# Mutating a nanobody against a nuclear transport factor 2 family protein

The target is a nuclear transport factor 2 family protein from Methylophaga.

Target sequence: MINDIAQFVESWLTAWNQHDLPEIMSHYSDKLEIYSPMLIKLGITATGKLQGKPVIAEYWQQALIKFPDLHFKLSQVTVGVDCLAISYQSVLNLPATEIMFWDTTGQIYKVIACYGVDRENTL

Starting nanobody, numbered sequentially along the chain: QVQLQESGGGLVQPGGSLRLSCAASGSISSLNAMGWYRQPPGKQREWVATILNSGFKLYADSVKGRFAISRDNAKNTVYLQMNDLKPEDTAVYYCNARKGSDESWGQGTQVTVSS

Folding the sequences together gives this model.
Amino acid sequence: MINDIAQFVESWLTAWNQHDLPEIMSHYSDKLEIYSPMLIKLGITATGKLQGKPVIAEYWQQALIKFPDLHFKLSQVTVGVDCLAISYQSVLNLPATEIMFWDTTGQIYKVIACYGVDRENTL
Amino acid sequence: QVQLQESGGGLVQPGGSLRLSCAASGSISSLNAMGWYRQPPGKQREWVATILNSGFKLYADSVKGRFAISRDNAKNTVYLQMNDLKPEDTAVYYCNARKGSDESWGQGTQVTVSS
């Protein structure tokens, strides 16, 4: 698992930049949960949490439809204990960091998404 | 919200097949997703299969290769073909539909796999 960090990151970026939802979802556990301030901002959840592979796939399908020119530009990857953080330039050049946790099978089961703020701490 | 009605459940022997149907009260082509969940006896409801607006199909690991989800937009109906049924597939099966924050559930149909 740890030995495949570079391969995972390359595969993950390629899948997103090709808008390949089946390949994107292949990285994730059926038990996936995500935390993102965008879920609150877009009115998808009040808590900023979304749980379940099918509902998250629906959310990401809508994101790909909304941003047909989506292209993530890698900034940095850092590694923790059974997790990593991928920092990249997201849609609209918004800086993003996703902290991803994987299980013993190598599937991502939890994601914490963080976004850049301006001087007013506004997303 | 769309109204959903499941049908096609029943008693079947292990290894058998059933086809569930979910008829919607309105157009399903405008929904973001439709899918199937099941609640086994004494357990929490669990996800089974989903078909997204794009046609992309997702399956829980426990049913991959045995179950197939499909839809017929002209009939506003979603199907679940269940093959190679096992006793652990015994559950009430619920149809689910989603659009934005709106979520709809059917009343459920019983599937029992027993010799």

All structures and changes in binding described here are computed predictions, not measurements.

Mutant 1. The nanobody receives tryptophan in place of Tyr59, a CDR2 residue that only grazes the target's Asp30. The mutation is predicted to diminish binding, so the starting design remains the parent. Tryptophan makes the same faint contact, which leaves the loss unexplained.

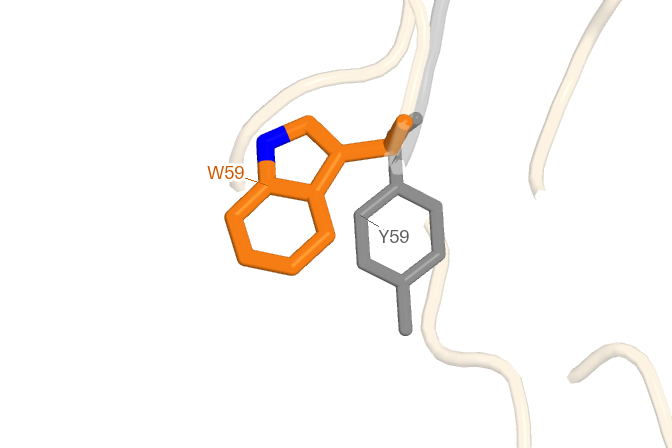
Tryptophan (orange) in place of Tyr59 (gray), with no target residue (blue in the close-ups) near enough to draw. Dashes in these pictures mark polar contacts in a single prediction; the text counts only contacts that most of the models share.

Mutant 2. In CDR3, valine goes in place of Ser101, which has no lasting contact with the target. This mutant is predicted to bind more tightly and becomes the parent. Valine merely brushes the target's Gly43, too little contact to account for the gain.

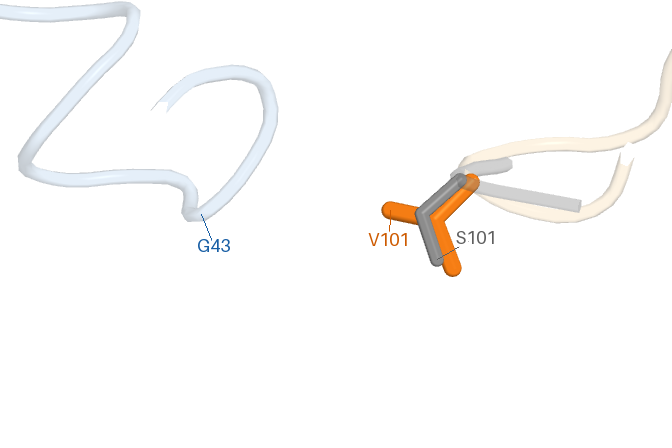
Valine in place of Ser101, with the target's Gly43.

Mutant 3. Next door, leucine goes in place of Gly100, which lightly touches the target's Glu58. The mutation is predicted to boost binding and is carried forward. Leucine nestles against the target's Ile44, Glu58 and Tyr59 and makes a backbone hydrogen bond to Glu58, while the nanobody's Trp47 gains contact with the target's Lys53. A branched hydrophobic side chain probably covers surface that glycine leaves bare.

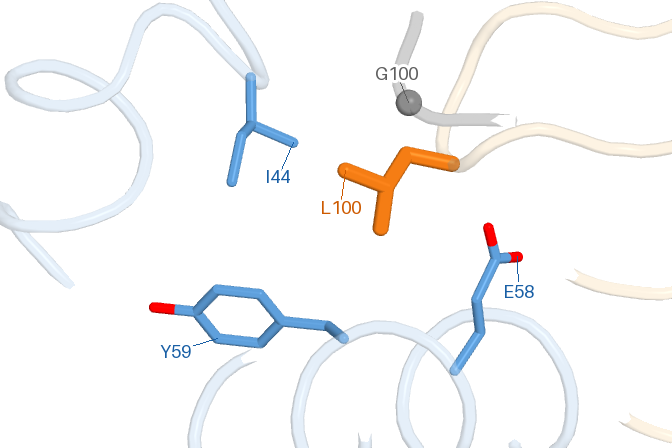
Leucine in place of Gly100, with the target's Ile44, Glu58 and Tyr59.

Mutant 4. CDR2 takes tyrosine in place of Leu52 and arginine in place of Phe56. Leu52 rests on the target's Ala57, Glu58 and Gln61, and Phe56 on its Leu21, Pro22 and Met25. The pair is predicted to be very harmful and is dropped. Tyrosine keeps leucine's partners and adds a hydrogen bond to the backbone of the target's Pro54, but arginine retains only Leu21. A charge on this hydrophobic patch is a plausible cost, though either mutation could be responsible.

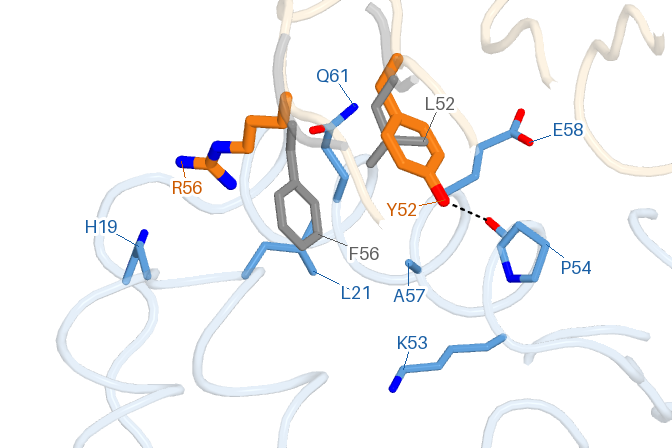
Tyrosine in place of Leu52 and arginine in place of Phe56, with target residues including Leu21, Pro54, Ala57, Glu58 and Gln61.

Mutant 5. Glutamine goes in place of Asn53, a CDR2 residue hydrogen-bonded to the target's Gln61. Predicted binding hardly moves, and the parent stays. The bond to Gln61 now involves backbone, as do new ones from the nanobody's Asn32 and Ser54. Asn32 also meets the target's Gln62 but loses its bond to Glu58, and the nanobody's Trp47 leaves the target's Lys53. Gains and losses seem to cancel.

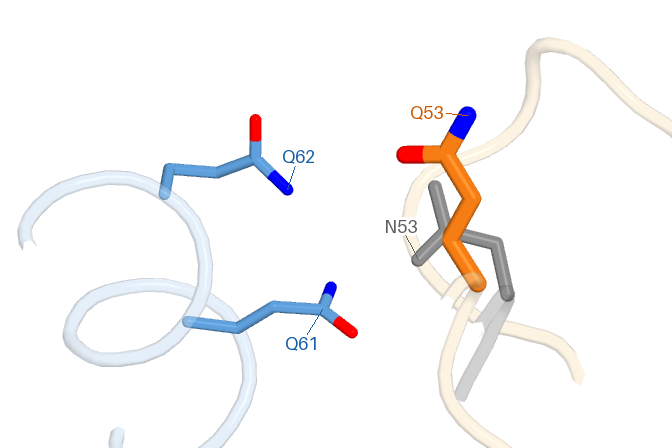
Glutamine in place of Asn53, with the target's Gln61 and Gln62.

Mutant 6. This mutant has methionine in place of Phe56, whose ring covers the target's Leu21, Pro22 and Met25. The mutation is predicted to be harmless but no improvement, and it is not kept. Methionine reaches the same residues, suggesting that this helical patch accepts a flexible hydrophobic chain as readily as a ring.

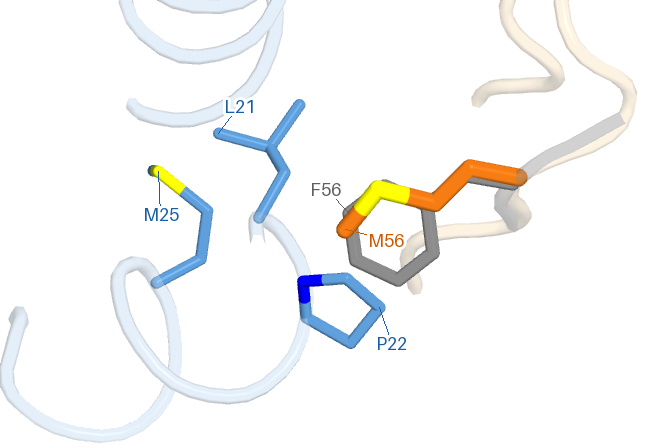
Methionine in place of Phe56, with the target's Leu21, Pro22 and Met25.

Mutant 7. Lysine in place of Asn32, in CDR1, comes with histidine in place of Leu100. Both old residues touch and hydrogen-bond to the target's Glu58, and Leu100 also lies against its Ile44 and Tyr59. The mutant is predicted to bind far more weakly and is set aside. Lysine touches Glu58 without the hydrogen bond, and histidine finds no stable contact. Losing leucine's packing is the likelier cause, although this pair alone cannot show it.

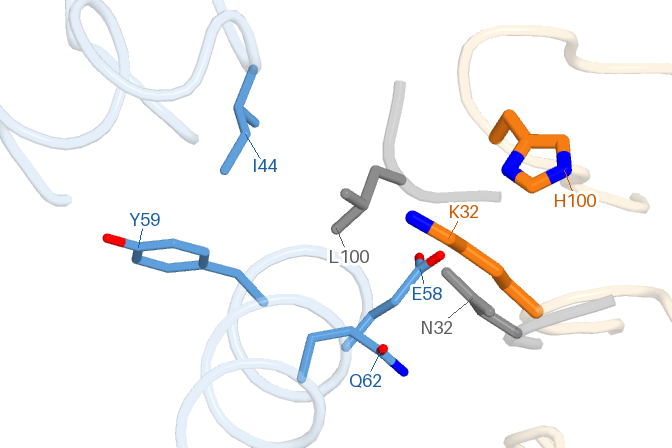
Lysine in place of Asn32 and histidine in place of Leu100, with the target's Ile44, Glu58, Tyr59 and Gln62.

Mutant 8. Tryptophan goes in place of Phe56, over the target's Leu21, Pro22 and Met25. This is predicted to diminish binding, so phenylalanine stays. Tryptophan holds Leu21 and Pro22 but misses Met25. Its larger, rigid ring system may fit the patch less comfortably than phenylalanine or methionine.

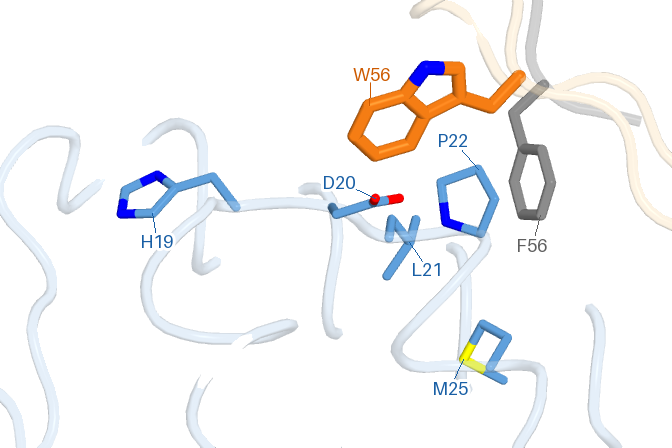
Tryptophan in place of Phe56, with the target's His19, Asp20, Leu21, Pro22 and Met25.

Mutant 9. CDR3 takes tyrosine in place of Arg98, which leans on the target's Val55 and Glu58 and forms a salt bridge with the latter. The mutation is predicted to diminish binding sharply and is discarded. Tyrosine still touches both residues but, being neutral, cannot form the bridge. The positive charge near Glu58 therefore appears to matter beyond packing alone.

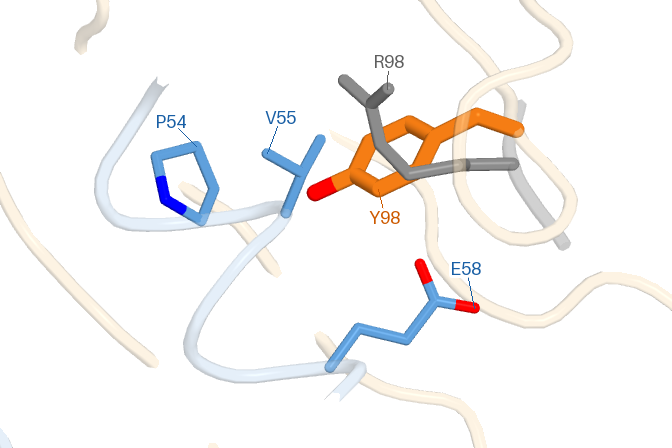
Tyrosine in place of Arg98, with the target's Pro54, Val55 and Glu58.

Mutant 10. CDR2 receives asparagine in place of Ser54 and isoleucine in place of Phe56. Serine hydrogen-bonds to the target's Gln61, and phenylalanine covers its Leu21, Pro22 and Met25. Together the mutations are predicted to be helpful, and both enter the parent. Asparagine only skims Gln61, while isoleucine keeps Leu21 and Pro22. Elsewhere, the nanobody's Asp61 gains a hydrogen bond to the target's Gln107, Leu52 leaves the target's Ala57, and Asn53 loses its bond to the target's Gln61. With local contacts thinning, the benefit may come from a shift in how the nanobody sits, and neither mutation can be credited alone.

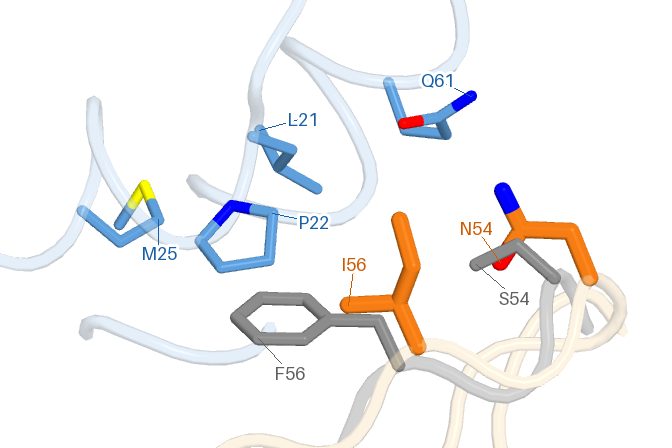
Asparagine in place of Ser54 and isoleucine in place of Phe56, with the target's Leu21, Pro22, Met25 and Gln61.

Mutant 11. Aspartate goes in place of Asn32, which hydrogen-bonds to the target's Glu58, and alanine in place of Leu52, which presses on its Glu58 and Gln61. Much weaker binding is predicted, and the parent is retained. The mutant cannot be placed reliably on the target, so its contacts are uncertain. Aspartate might repel Glu58, and the small alanine might leave a gap.

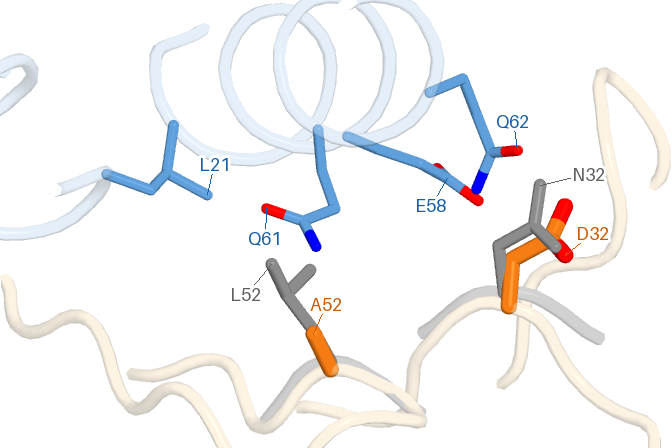
Aspartate in place of Asn32 and alanine in place of Leu52, with the target's Leu21, Glu58, Gln61 and Gln62.

Mutant 12. CDR3 takes proline in place of Lys99 and isoleucine in place of Val101. In the parent, lysine grazes the target's Glu58, and valine its Ile44, Thr45 and Leu50. The combination is predicted to be harmful and is left behind. Proline settles on the target's Val55, while isoleucine has no consistent partner. Leu100 and Asn54 of the nanobody gain contacts, but Asn32 loses its hydrogen bond to the target's Glu58 and Leu52 its packing there. Proline's constrained backbone may reshape the loop, though its effect cannot be separated from isoleucine's.

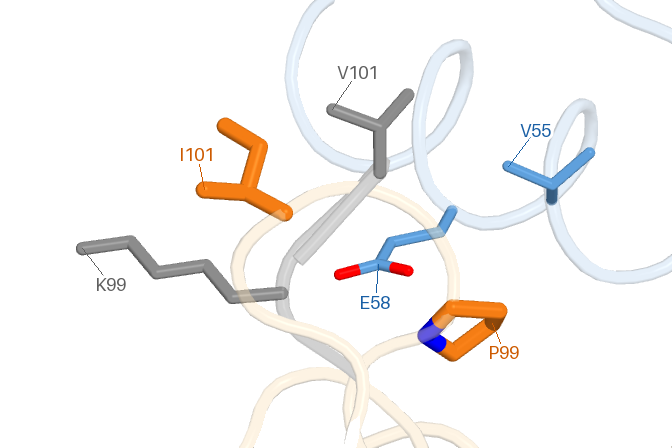
Proline in place of Lys99 and isoleucine in place of Val101, with the target's Val55 and Glu58 and the parent overlaid on the new pose.

Mutant 13. Alanine goes in place of Leu100, which contacts the target's Ile44, Glu58 and Tyr59. This mutant is predicted to bind more weakly, so leucine stays. Alanine scarcely reaches Glu58, which also loses its hydrogen bond with the nanobody's Asn32 and its packing with Arg98. A methyl group seems too short to fill the site and steady the neighboring contacts.

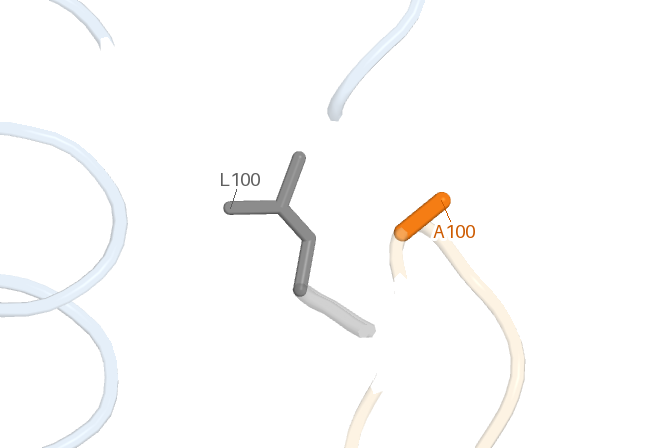
Alanine in place of Leu100, with the parent overlaid on the new pose and no target residue near enough to draw.

Mutant 14. Lysine alone goes in place of Asn32, which touches and hydrogen-bonds to the target's Glu58. The mutation is predicted to leave binding about the same and is not adopted. Lysine keeps the contact without the bond, and the nanobody's Leu100 picks up the target's Gln62. That hydrogen bond looks dispensable, which points to histidine as the main problem in mutant 7, although the parent has since changed.

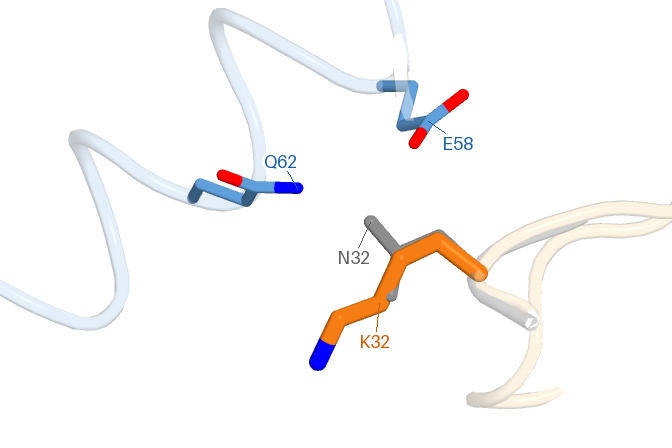
Lysine in place of Asn32, with the target's Glu58 and Gln62.

Mutant 15. The nanobody takes threonine in place of Tyr59, which just brushes the target's Asp30. This is predicted to be harmless, with no gain, and the parent stands. Threonine makes no persistent contact. Read with mutant 1, this suggests a peripheral position that tolerates a smaller side chain better than a larger one.

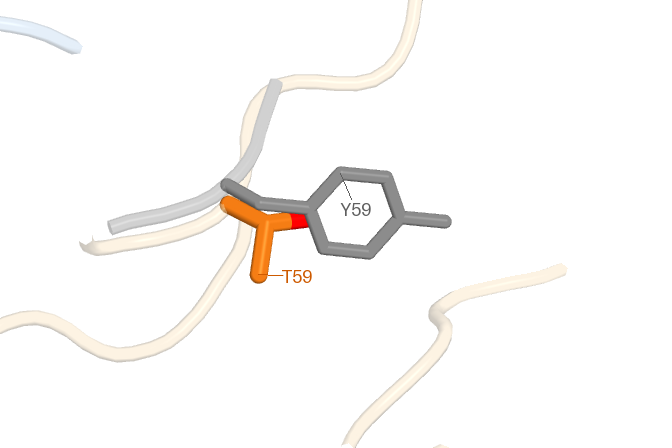
Threonine in place of the nanobody's Tyr59, with no target residue near enough to draw.

Mutant 16. Isoleucine goes in place of Leu58, a CDR2 residue resting on the target's Met25, and glycine in place of Leu100, which meets its Ile44, Glu58 and Tyr59. The pair is predicted to diminish binding greatly and is rejected. Isoleucine leaves Met25 and only skims the target's Lys53, Pro54 and Ala57. Glycine holds no contact, and the nanobody's Asn32 loses its bond to Glu58. Giving up packing at both sites probably contributes to the large drop.

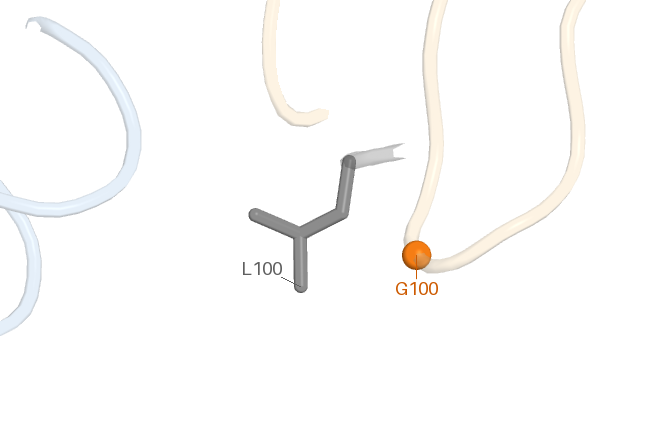
Glycine in place of Leu100, with the parent overlaid on the new pose and no target residue near enough to draw.

Mutant 17. Phenylalanine in place of Leu58 accompanies isoleucine in place of Arg98. In this parent, leucine touches the target's Met25, and arginine its Val55 and Glu58. The mutations are predicted to be very harmful, and neither is kept. Phenylalanine spreads over the target's Leu21, Pro22, Met25 and Ala57, but isoleucine retains only Val55, and the nanobody's Asp61 loses its hydrogen bonds to the target's Asp30 and Gln107. Removing arginine is a likely cost, as in mutant 9, though the bulky ring may also displace the framework.

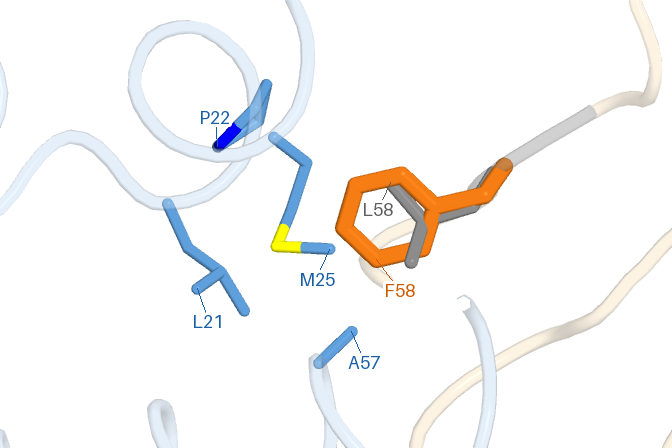
Phenylalanine in place of Leu58, with the target's Leu21, Pro22, Met25 and Ala57.

Mutant 18. Proline goes in place of Leu100, which lies against the target's Ile44, Glu58 and Tyr59 and makes a backbone hydrogen bond to Glu58. The mutant is predicted to bind more weakly, leaving the parent unchanged. Proline keeps none of these contacts, probably because its ring lacks leucine's reach, restricts the backbone and leaves no amide hydrogen to donate.

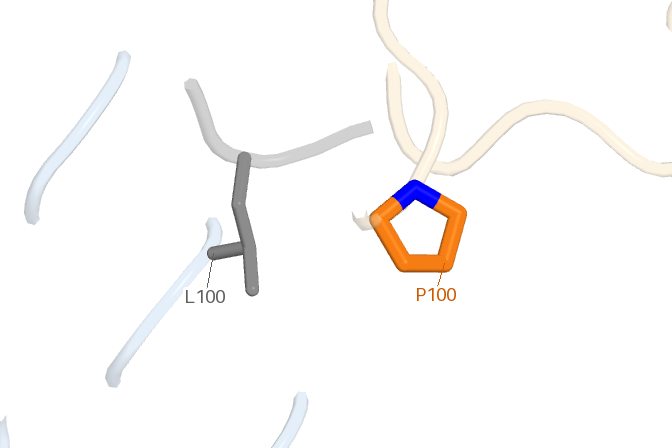
Proline in place of Leu100, with the parent overlaid on the new pose and no target residue near enough to draw.

The best design overall is mutant 10, with asparagine in place of Ser54, isoleucine in place of Phe56, leucine in place of Gly100 and valine in place of Ser101. It is predicted to bind far more tightly than the starting nanobody, and its interface is modelled with confidence.

Final sequence: QVQLQESGGGLVQPGGSLRLSCAASGSISSLNAMGWYRQPPGKQREWVATILNNGIKLYADSVKGRFAISRDNAKNTVYLQMNDLKPEDTAVYYCNARKLVDESWGQGTQVTVSS

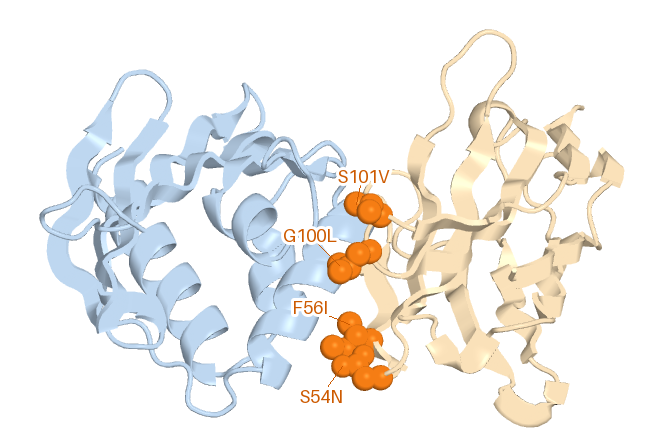
The whole final complex, with the target pale blue, the nanobody pale orange and the side chains that differ from the start as orange spheres.

The predictions favor a nanobody that surrounds the target's helix at Glu58. In CDR3, they favor leucine at position 100, reaching the target's Ile44 and Tyr59, and arginine at 98, beside its Val55 and Glu58, even though the final model shows no salt bridge there. Valine is preferred to serine at 101, for reasons the contacts leave unclear.

In CDR2, they favor moderately sized hydrophobic side chains: Leu52 against the target's Glu58 and Gln61, Leu58 against its Met25, and Ile56, tested only alongside Asn54, against its Leu21 and Pro22. The nanobody's Trp47, Thr50 and Asp61 also form part of the interface, but no mutant tests them. Its position 32 accepts asparagine or lysine, 53 asparagine or glutamine, and 59 tyrosine or threonine.

The predictions disfavor small residues, proline and probably histidine at nanobody position 100, an uncharged replacement for Arg98, and tryptophan at 56 or 59. Arginine at 56, aspartate at 32, proline at 99 and the replacements tried for Leu52 and Leu58 also look best avoided, though that evidence comes only from paired mutations.